Designing a nanobody for a greasy, lysine-edged surface

The target, a CYTH domain-containing protein from an unclassified Elusimicrobiota bacterium, presents a site where phenylalanines and leucines lie close to lysines. A binder has to cover the greasy side chains without stranding the charged ones away from water. All structures and binding changes here are a computational model's predictions, not observations.

Target sequence: MNNFISNDVSLDVLDTESVLEVTSKNVLGFKKRFKFFNAHFEYKNFLGRKRKVYYSLIEKIYYDKNKIKIKLYGKMFAITLCGVENSGENYEKLKKLTGF

Starting nanobody: QVQLQESGGGLVQPGGSLRLSCIASGRIPSEYVVGWFRQVPGKERTFVSGILLLDDSTYYVNSVKGRFTISRDRAKNTVYLQMNSLKPEDTAVYYCAAVNPDTHYQYWGQGTQVTVSS

Backbone model:
Amino acid sequence: MNNFISNDVSLDVLDTESVLEVTSKNVLGFKKRFKFFNAHFEYKNFLGRKRKVYYSLIEKIYYDKNKIKIKLYGKMFAITLCGVENSGENYEKLKKLTGF
Amino acid sequence: QVQLQESGGGLVQPGGSLRLSCIASGRIPSEYVVGWFRQVPGKERTFVSGILLLDDSTYYVNSVKGRFTISRDRAKNTVYLQMNSLKPEDTAVYYCAAVNPDTHYQYWGQGTQVTVSS
């Protein structure tokens, strides 16, 4: 809990340690780590490029068939976290963190 | 609409070789991986090898590295899996698939049996 953050400092500058990390598996069975911060989450796509998604871009977060799904505004497909250990518990933690 | 047709499965002795082919009809977007999954009765399908259409990068599960080689013929819209030094544990139904590794969109072939037995 970073209560140190002031209004004159960007949350991105102080948001250097993840609050929640979730390991999932992509469709090929390779591990994929999602790191959730105070205002955004990060992951590496299949090409290994870091993607950063601000929570303000999230339309909804939902839980379906033991998968955590993150739907973004303007995107056809949800980002889907499969094979997550304790997926229901992690889903509830994620909702609490993001406010969805 | 994408359709995938496998061929080349069969029965082979340990240490032998087989070449699987997968012909795609229709256009597959470049962000897809096209390749092979395999399934043993009573277990989930598991990834074997694939090629990313965007840049021809190849991917292999550790158990087949050095023995299997994936390749593609762009003109024939065909992906090949050369399987060398086959072992009994390679026995499975092999499915050609086109998958988006960042979403759940998938296309599947009908499967071809590979049996490695003395």

Numbering runs sequentially along each chain, with no antibody scheme. Target residues are always identified as such, and all others belong to the nanobody.

Initially, V33, Y59 and P101 gather around target F46, framework residues F37 and F47 meet target L28, and L52 and L54 cover target L47. In CDR3, D102 forms a salt bridge with target K32. Each design mutates the incumbent, the best sequence so far, and is compared with it.

We begin with L52R/T103E. L52 in CDR2 rests on target L47, and T103 in CDR3 on target F77. The predicted verdict is reduced binding. The model cannot place this design reliably, perhaps because both new charges face greasy partners, and the starting sequence stays.

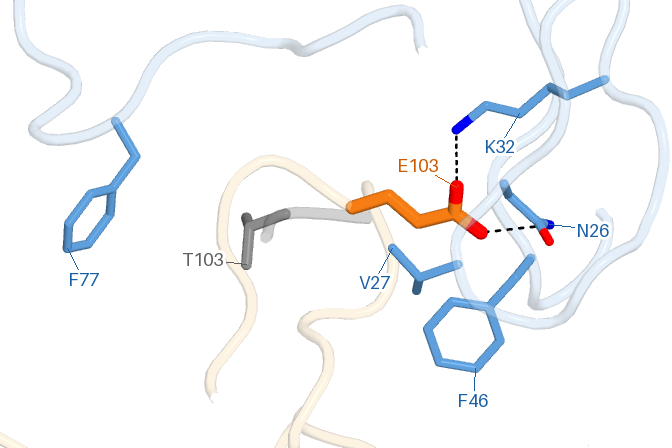
T103E near target K32, F46 and F77, with the old side chain gray, the new one orange and target residues blue. Throughout, dashed lines are the polar contacts of just the one model drawn; the description keeps to bonds found in a majority of the models.

V33I/V34M/H104D/Y105R spans two loops. In CDR1, V33 touches target L28 and F46, while V34 has no lasting contact. In CDR3, H104 meets target C82 and Y105 meets target F77. When these mutations are applied, contact with the target should strengthen, so this becomes the incumbent. I33 and R105 keep their predecessors' partners, and M34 stays out of contact. D104 lies against target T80 and forms a salt bridge with target K67. That charge pair is a plausible source of the gain, though it is not tested alone.

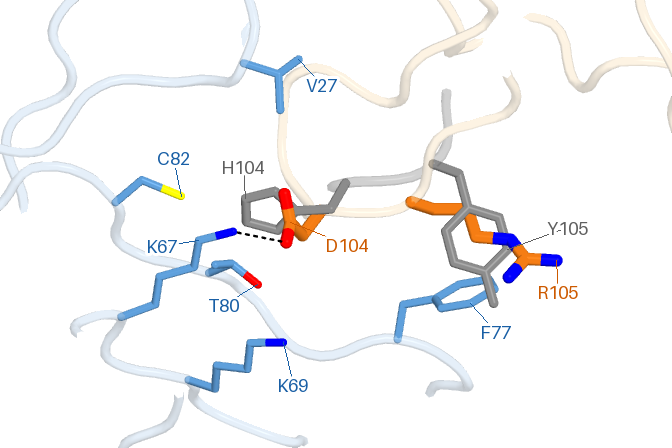
H104D and Y105R with target K67, K69, F77, T80 and C82.

I33G/D102Y/D104R/R105K changes the residues on target L28, F46 and F77, along with both aspartates that pair with target lysines. It makes predicted binding much weaker, with no dependable pose. Lost salt bridges, an arginine facing lysines and a gap left by glycine could all contribute.

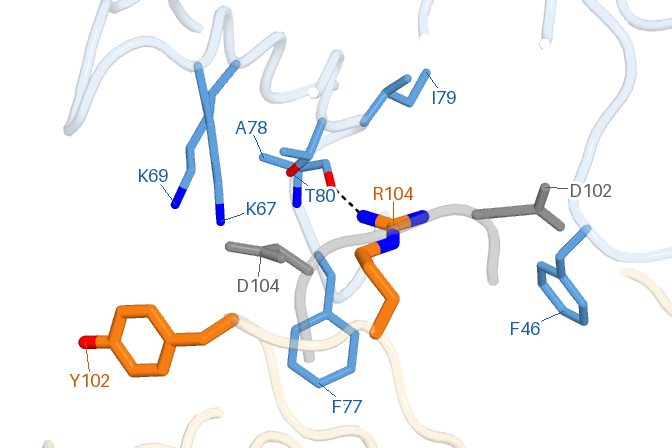
D104R and D102Y with target F46, K67, K69 and F77.

In P29S/S30D/P101V/Q106R, P29 and S30 in CDR1 have no persistent contacts, P101 sits against target F46, and Q106 in CDR3 grazes target V27. The set is expected to lower affinity sharply, and the binder's placement becomes uncertain. Proline restricts the backbone, so removing both may loosen the loops.

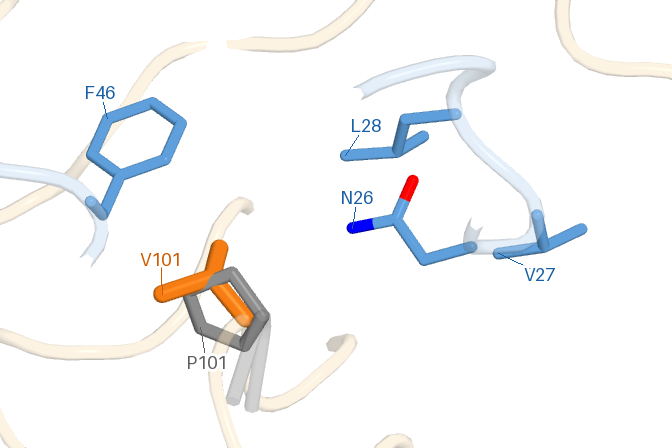
P101V with target N26, V27, L28 and F46.

S30D/Q106E puts acids at two of those peripheral positions, one out of contact and the other brushing target V27. The predicted effect on binding is negative. No trustworthy pose emerges, and the sparse original contacts do not explain why.

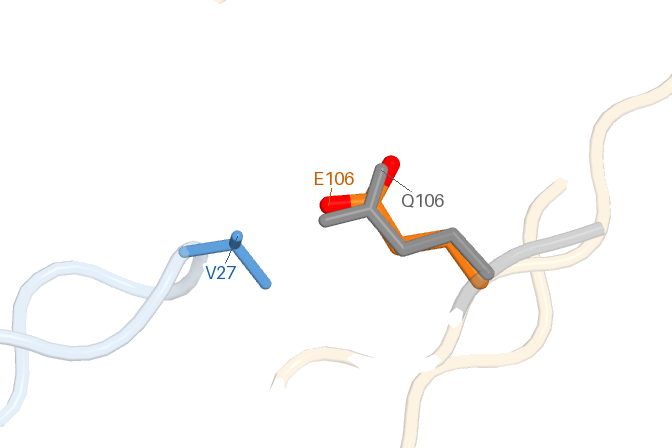
Q106E beside target V27.

Y32H/L52I/D104G/R105G alters Y32 in CDR1, which has no steady partner, and L52, now only skimming target L47. It also replaces D104, on target K67 and T80, and R105, on target F77. The computed verdict is greatly reduced binding, without a settled pose. Adjacent glycines remove contacting side chains and probably make CDR3 floppier.

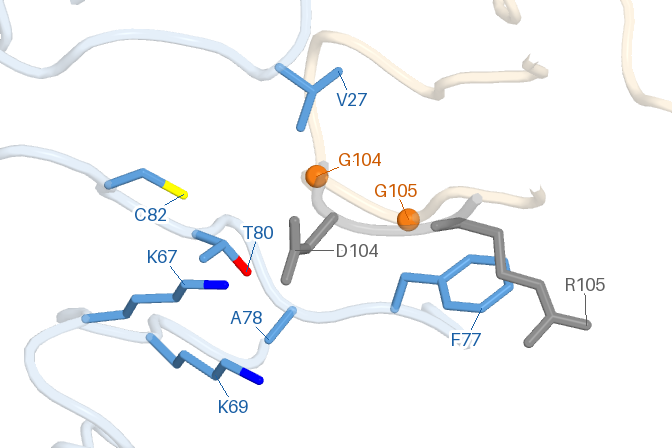
D104G and R105G with target K67, F77 and T80.

Y32L/Y59G/P101T/D102S pairs another change at the noncontacting Y32 with changes around target F46. Y59 in CDR2 covers it and target F30, P101 leans on it, and D102 hydrogen-bonds to its backbone while pairing with target K32. With these applied, modelled contact should weaken greatly. No convincing arrangement is found, plausibly because hydrophobic cover and a polar anchor go together.

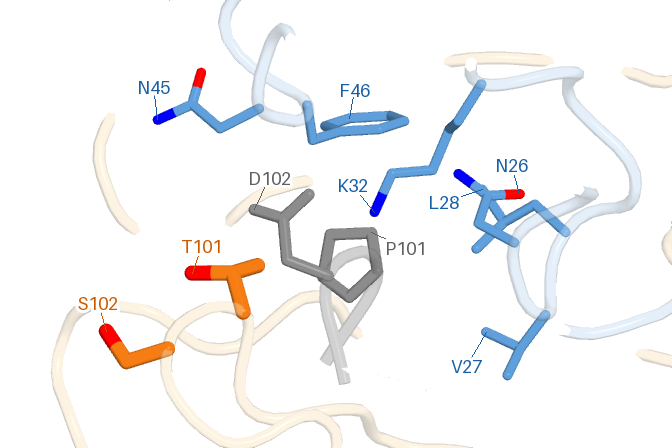
D102S and P101T laid onto the incumbent's pose, with target K32, N45 and F46.

Y59D/T103H changes the side chains facing target F30 and F46 on one side and target F77 on the other. It makes binding far weaker in the model, which cannot position it with confidence. Aspartate is likely a poor replacement for a ring among phenylalanines, although histidine may also crowd its site.

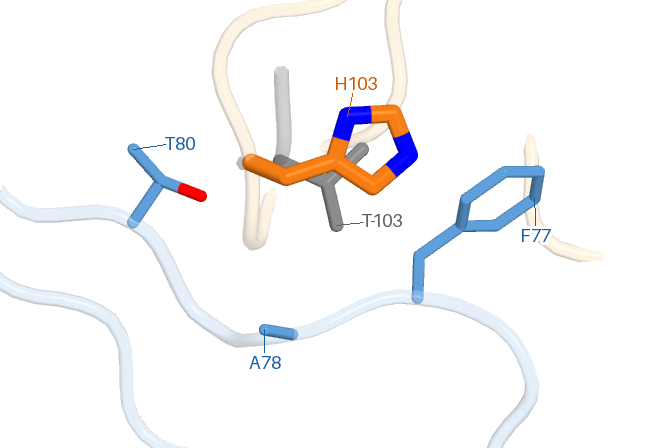
T103H with target F77, A78 and T80.

Y59L/P101R/D102L/D104M replaces two residues covering target F46 and the aspartates paired with target K32 and K67. It is expected to lower affinity steeply, and the pose is unresolved. Leucine and methionine cannot form salt bridges, so extra grease is probably no substitute here.

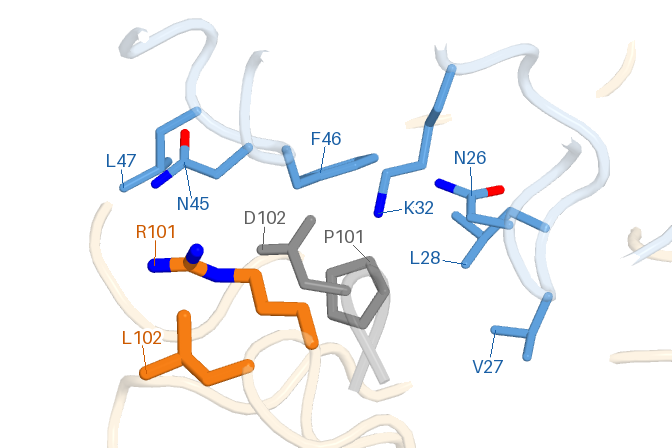
D102L and P101R superimposed on the incumbent's pose, with target K32, N45 and F46.

D104E/R105F lengthens the acid touching target K67 and T80 and swaps the arginine on target F77 for a ring. The computed effect on binding is negative. F105 still meets target F77 and E104 still meets target T80, but the salt bridge disappears. This suggests that the acid's reach matters as well as its charge.

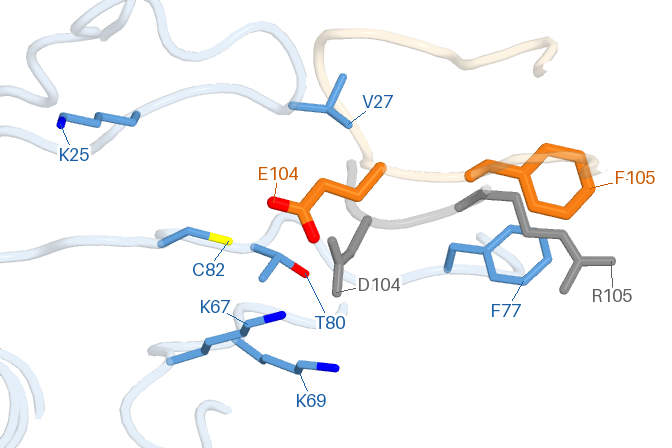
D104E and R105F with target K67, K69, F77 and T80.

Y32D/D55G changes a CDR1 residue and a CDR2 residue, neither in steady contact with the target. The predicted verdict is greatly improved binding, and this is the new incumbent. Neither replacement gains a lasting contact, but the interface shifts elsewhere. L52 reaches target F46, P101 reaches target N26, and D102 adds a backbone-to-backbone hydrogen bond with target T80. D104 stops packing against target T80 and now pairs with target K69. The mutations may help the loops settle, though the contacts do not reveal how or which one matters.

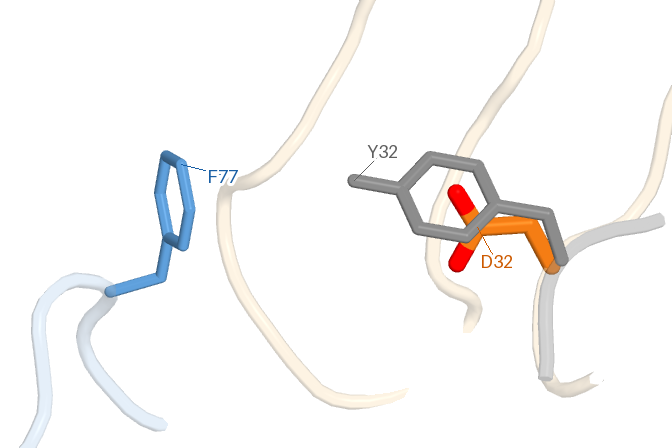
Y32D shown with target F77.

Y59V/R105M replaces the tyrosine on target F30 and F46 and the arginine on target F77. When it is applied, predicted contact weakens markedly, leaving no reliable pose. Valine may be too short to span both rings.

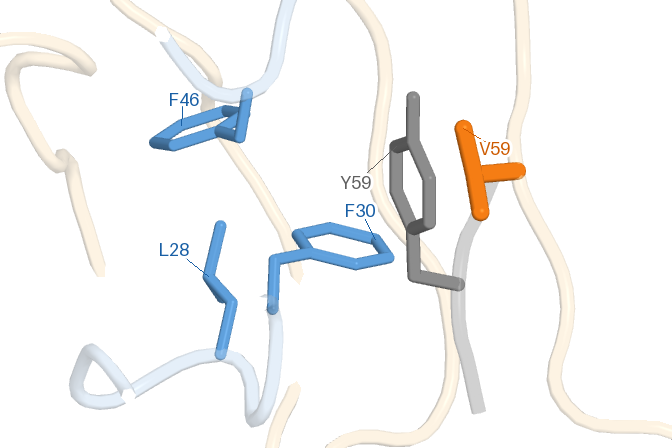
Y59V with target L28, F30 and F46.

L52I/Y59W/D102T/R105N changes L52, Y59 and D102, all touching target F46, plus R105 on target F77. It makes computed binding much weaker, and the model is unsure where the binder sits. Threonine cannot keep the salt bridge to target K32, and tryptophan may not fit where tyrosine does.

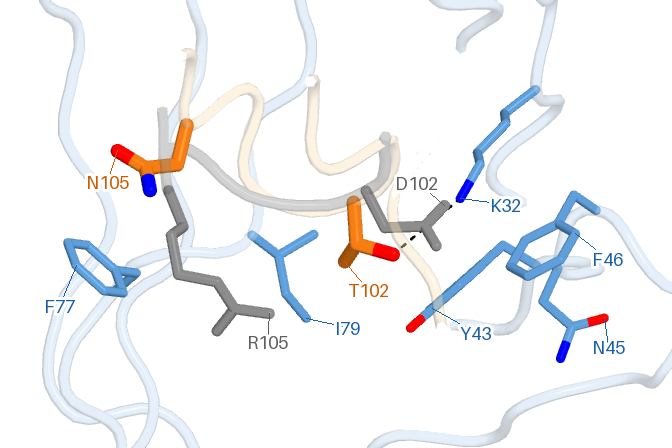
D102T and R105N with target K32, N45, F46 and F77.

P101V/T103V/D104I/R105W rewrites much of CDR3. P101 touches target N26 and F46, T103 and R105 share target F77, and D104 pairs with target K69 while hydrogen-bonding to target A78 and T80. The set is expected to lower affinity heavily, with no credible pose. The greasier loop probably sacrifices both shape and polar pairing.

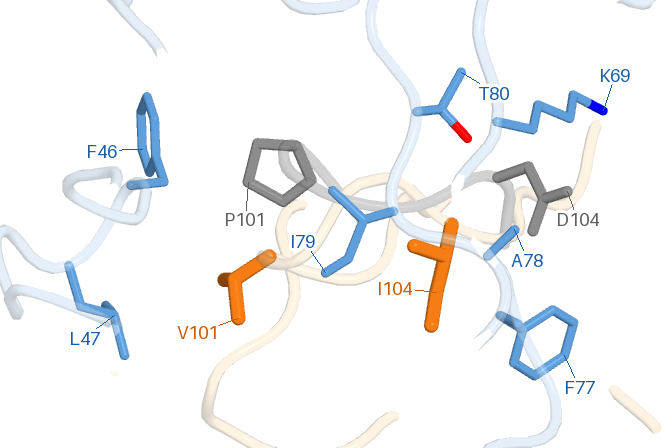
D104I and P101V laid onto the incumbent's pose, with target F46, K69, A78 and T80.

L54P/Y59H/V99F/D104E alters L54 on target L47, Y59 on target F30 and F46, V99 on target V27, and D104 on target K69 and A78. The modelled effect on binding is strongly negative, and placement is again uncertain. Proline could distort CDR2, phenylalanine could crowd its neighbor, and glutamate may again have the wrong reach.

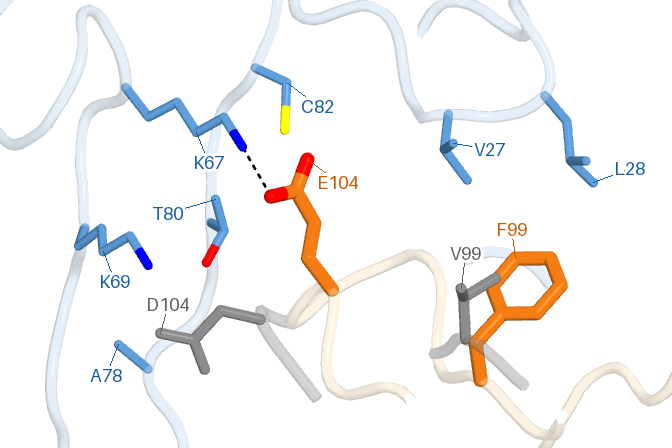
D104E and V99F with target V27, K69, A78 and T80.

D102E/T103N/R105K/Y107W makes conservative CDR3 swaps. D102 pairs with target K32, T103 touches target F77 and A78, R105 lies on target F77, and Y107 just brushes it. The predicted verdict is reduced binding. E102 keeps the aspartate's interactions, and K105 and W107 keep their partner. However, N103 loses target A78 and P101 loses target N26, suggesting a looser fit.

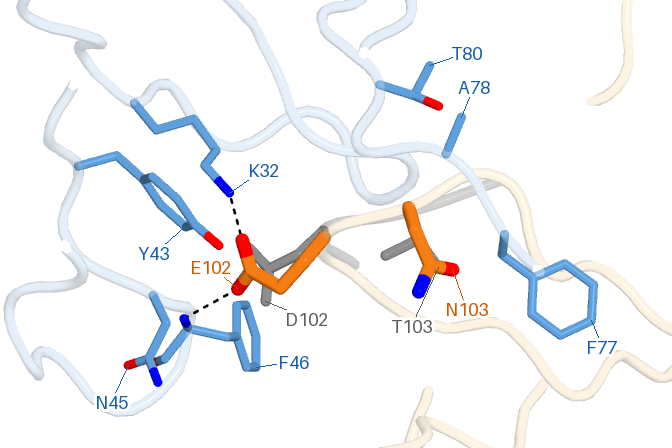
D102E and T103N with target K32, F46, F77 and A78.

The best design overall is the incumbent carrying V33I/V34M/H104D/Y105R and Y32D/D55G. Its predicted binding is far better than the start's, with moderate confidence in the interface.

Best sequence: QVQLQESGGGLVQPGGSLRLSCIASGRIPSEDIMGWFRQVPGKERTFVSGILLLGDSTYYVNSVKGRFTISRDRAKNTVYLQMNSLKPEDTAVYYCAAVNPDTDRQYWGQGTQVTVSS

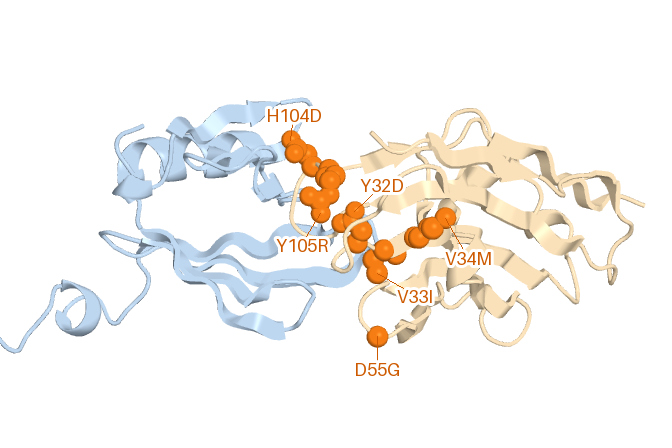
The final complex, with the target pale blue, the binder pale orange and side chains differing from the start as orange spheres.

Because every design combines mutations, advice about single positions is inference. The predictions favor hydrophobic cover for target V27, L28, F30, F46 and L47, supplied by I33, F37, F47, L52, L54, Y59, V99 and P101. Every design replacing Y59 or P101 fares worse. They also favor short acids in CDR3, with D102 facing target K32 and D104 facing target K69, supported by backbone hydrogen bonds to target A78 and T80. Compact T103 and long R105 cover target F77, while D32 and G55 appear to help indirectly as a pair. The predictions argue against stripping either CDR3 charge, lengthening those acids, putting glycine at contact positions, or swapping the residues around target F46 for charged ones.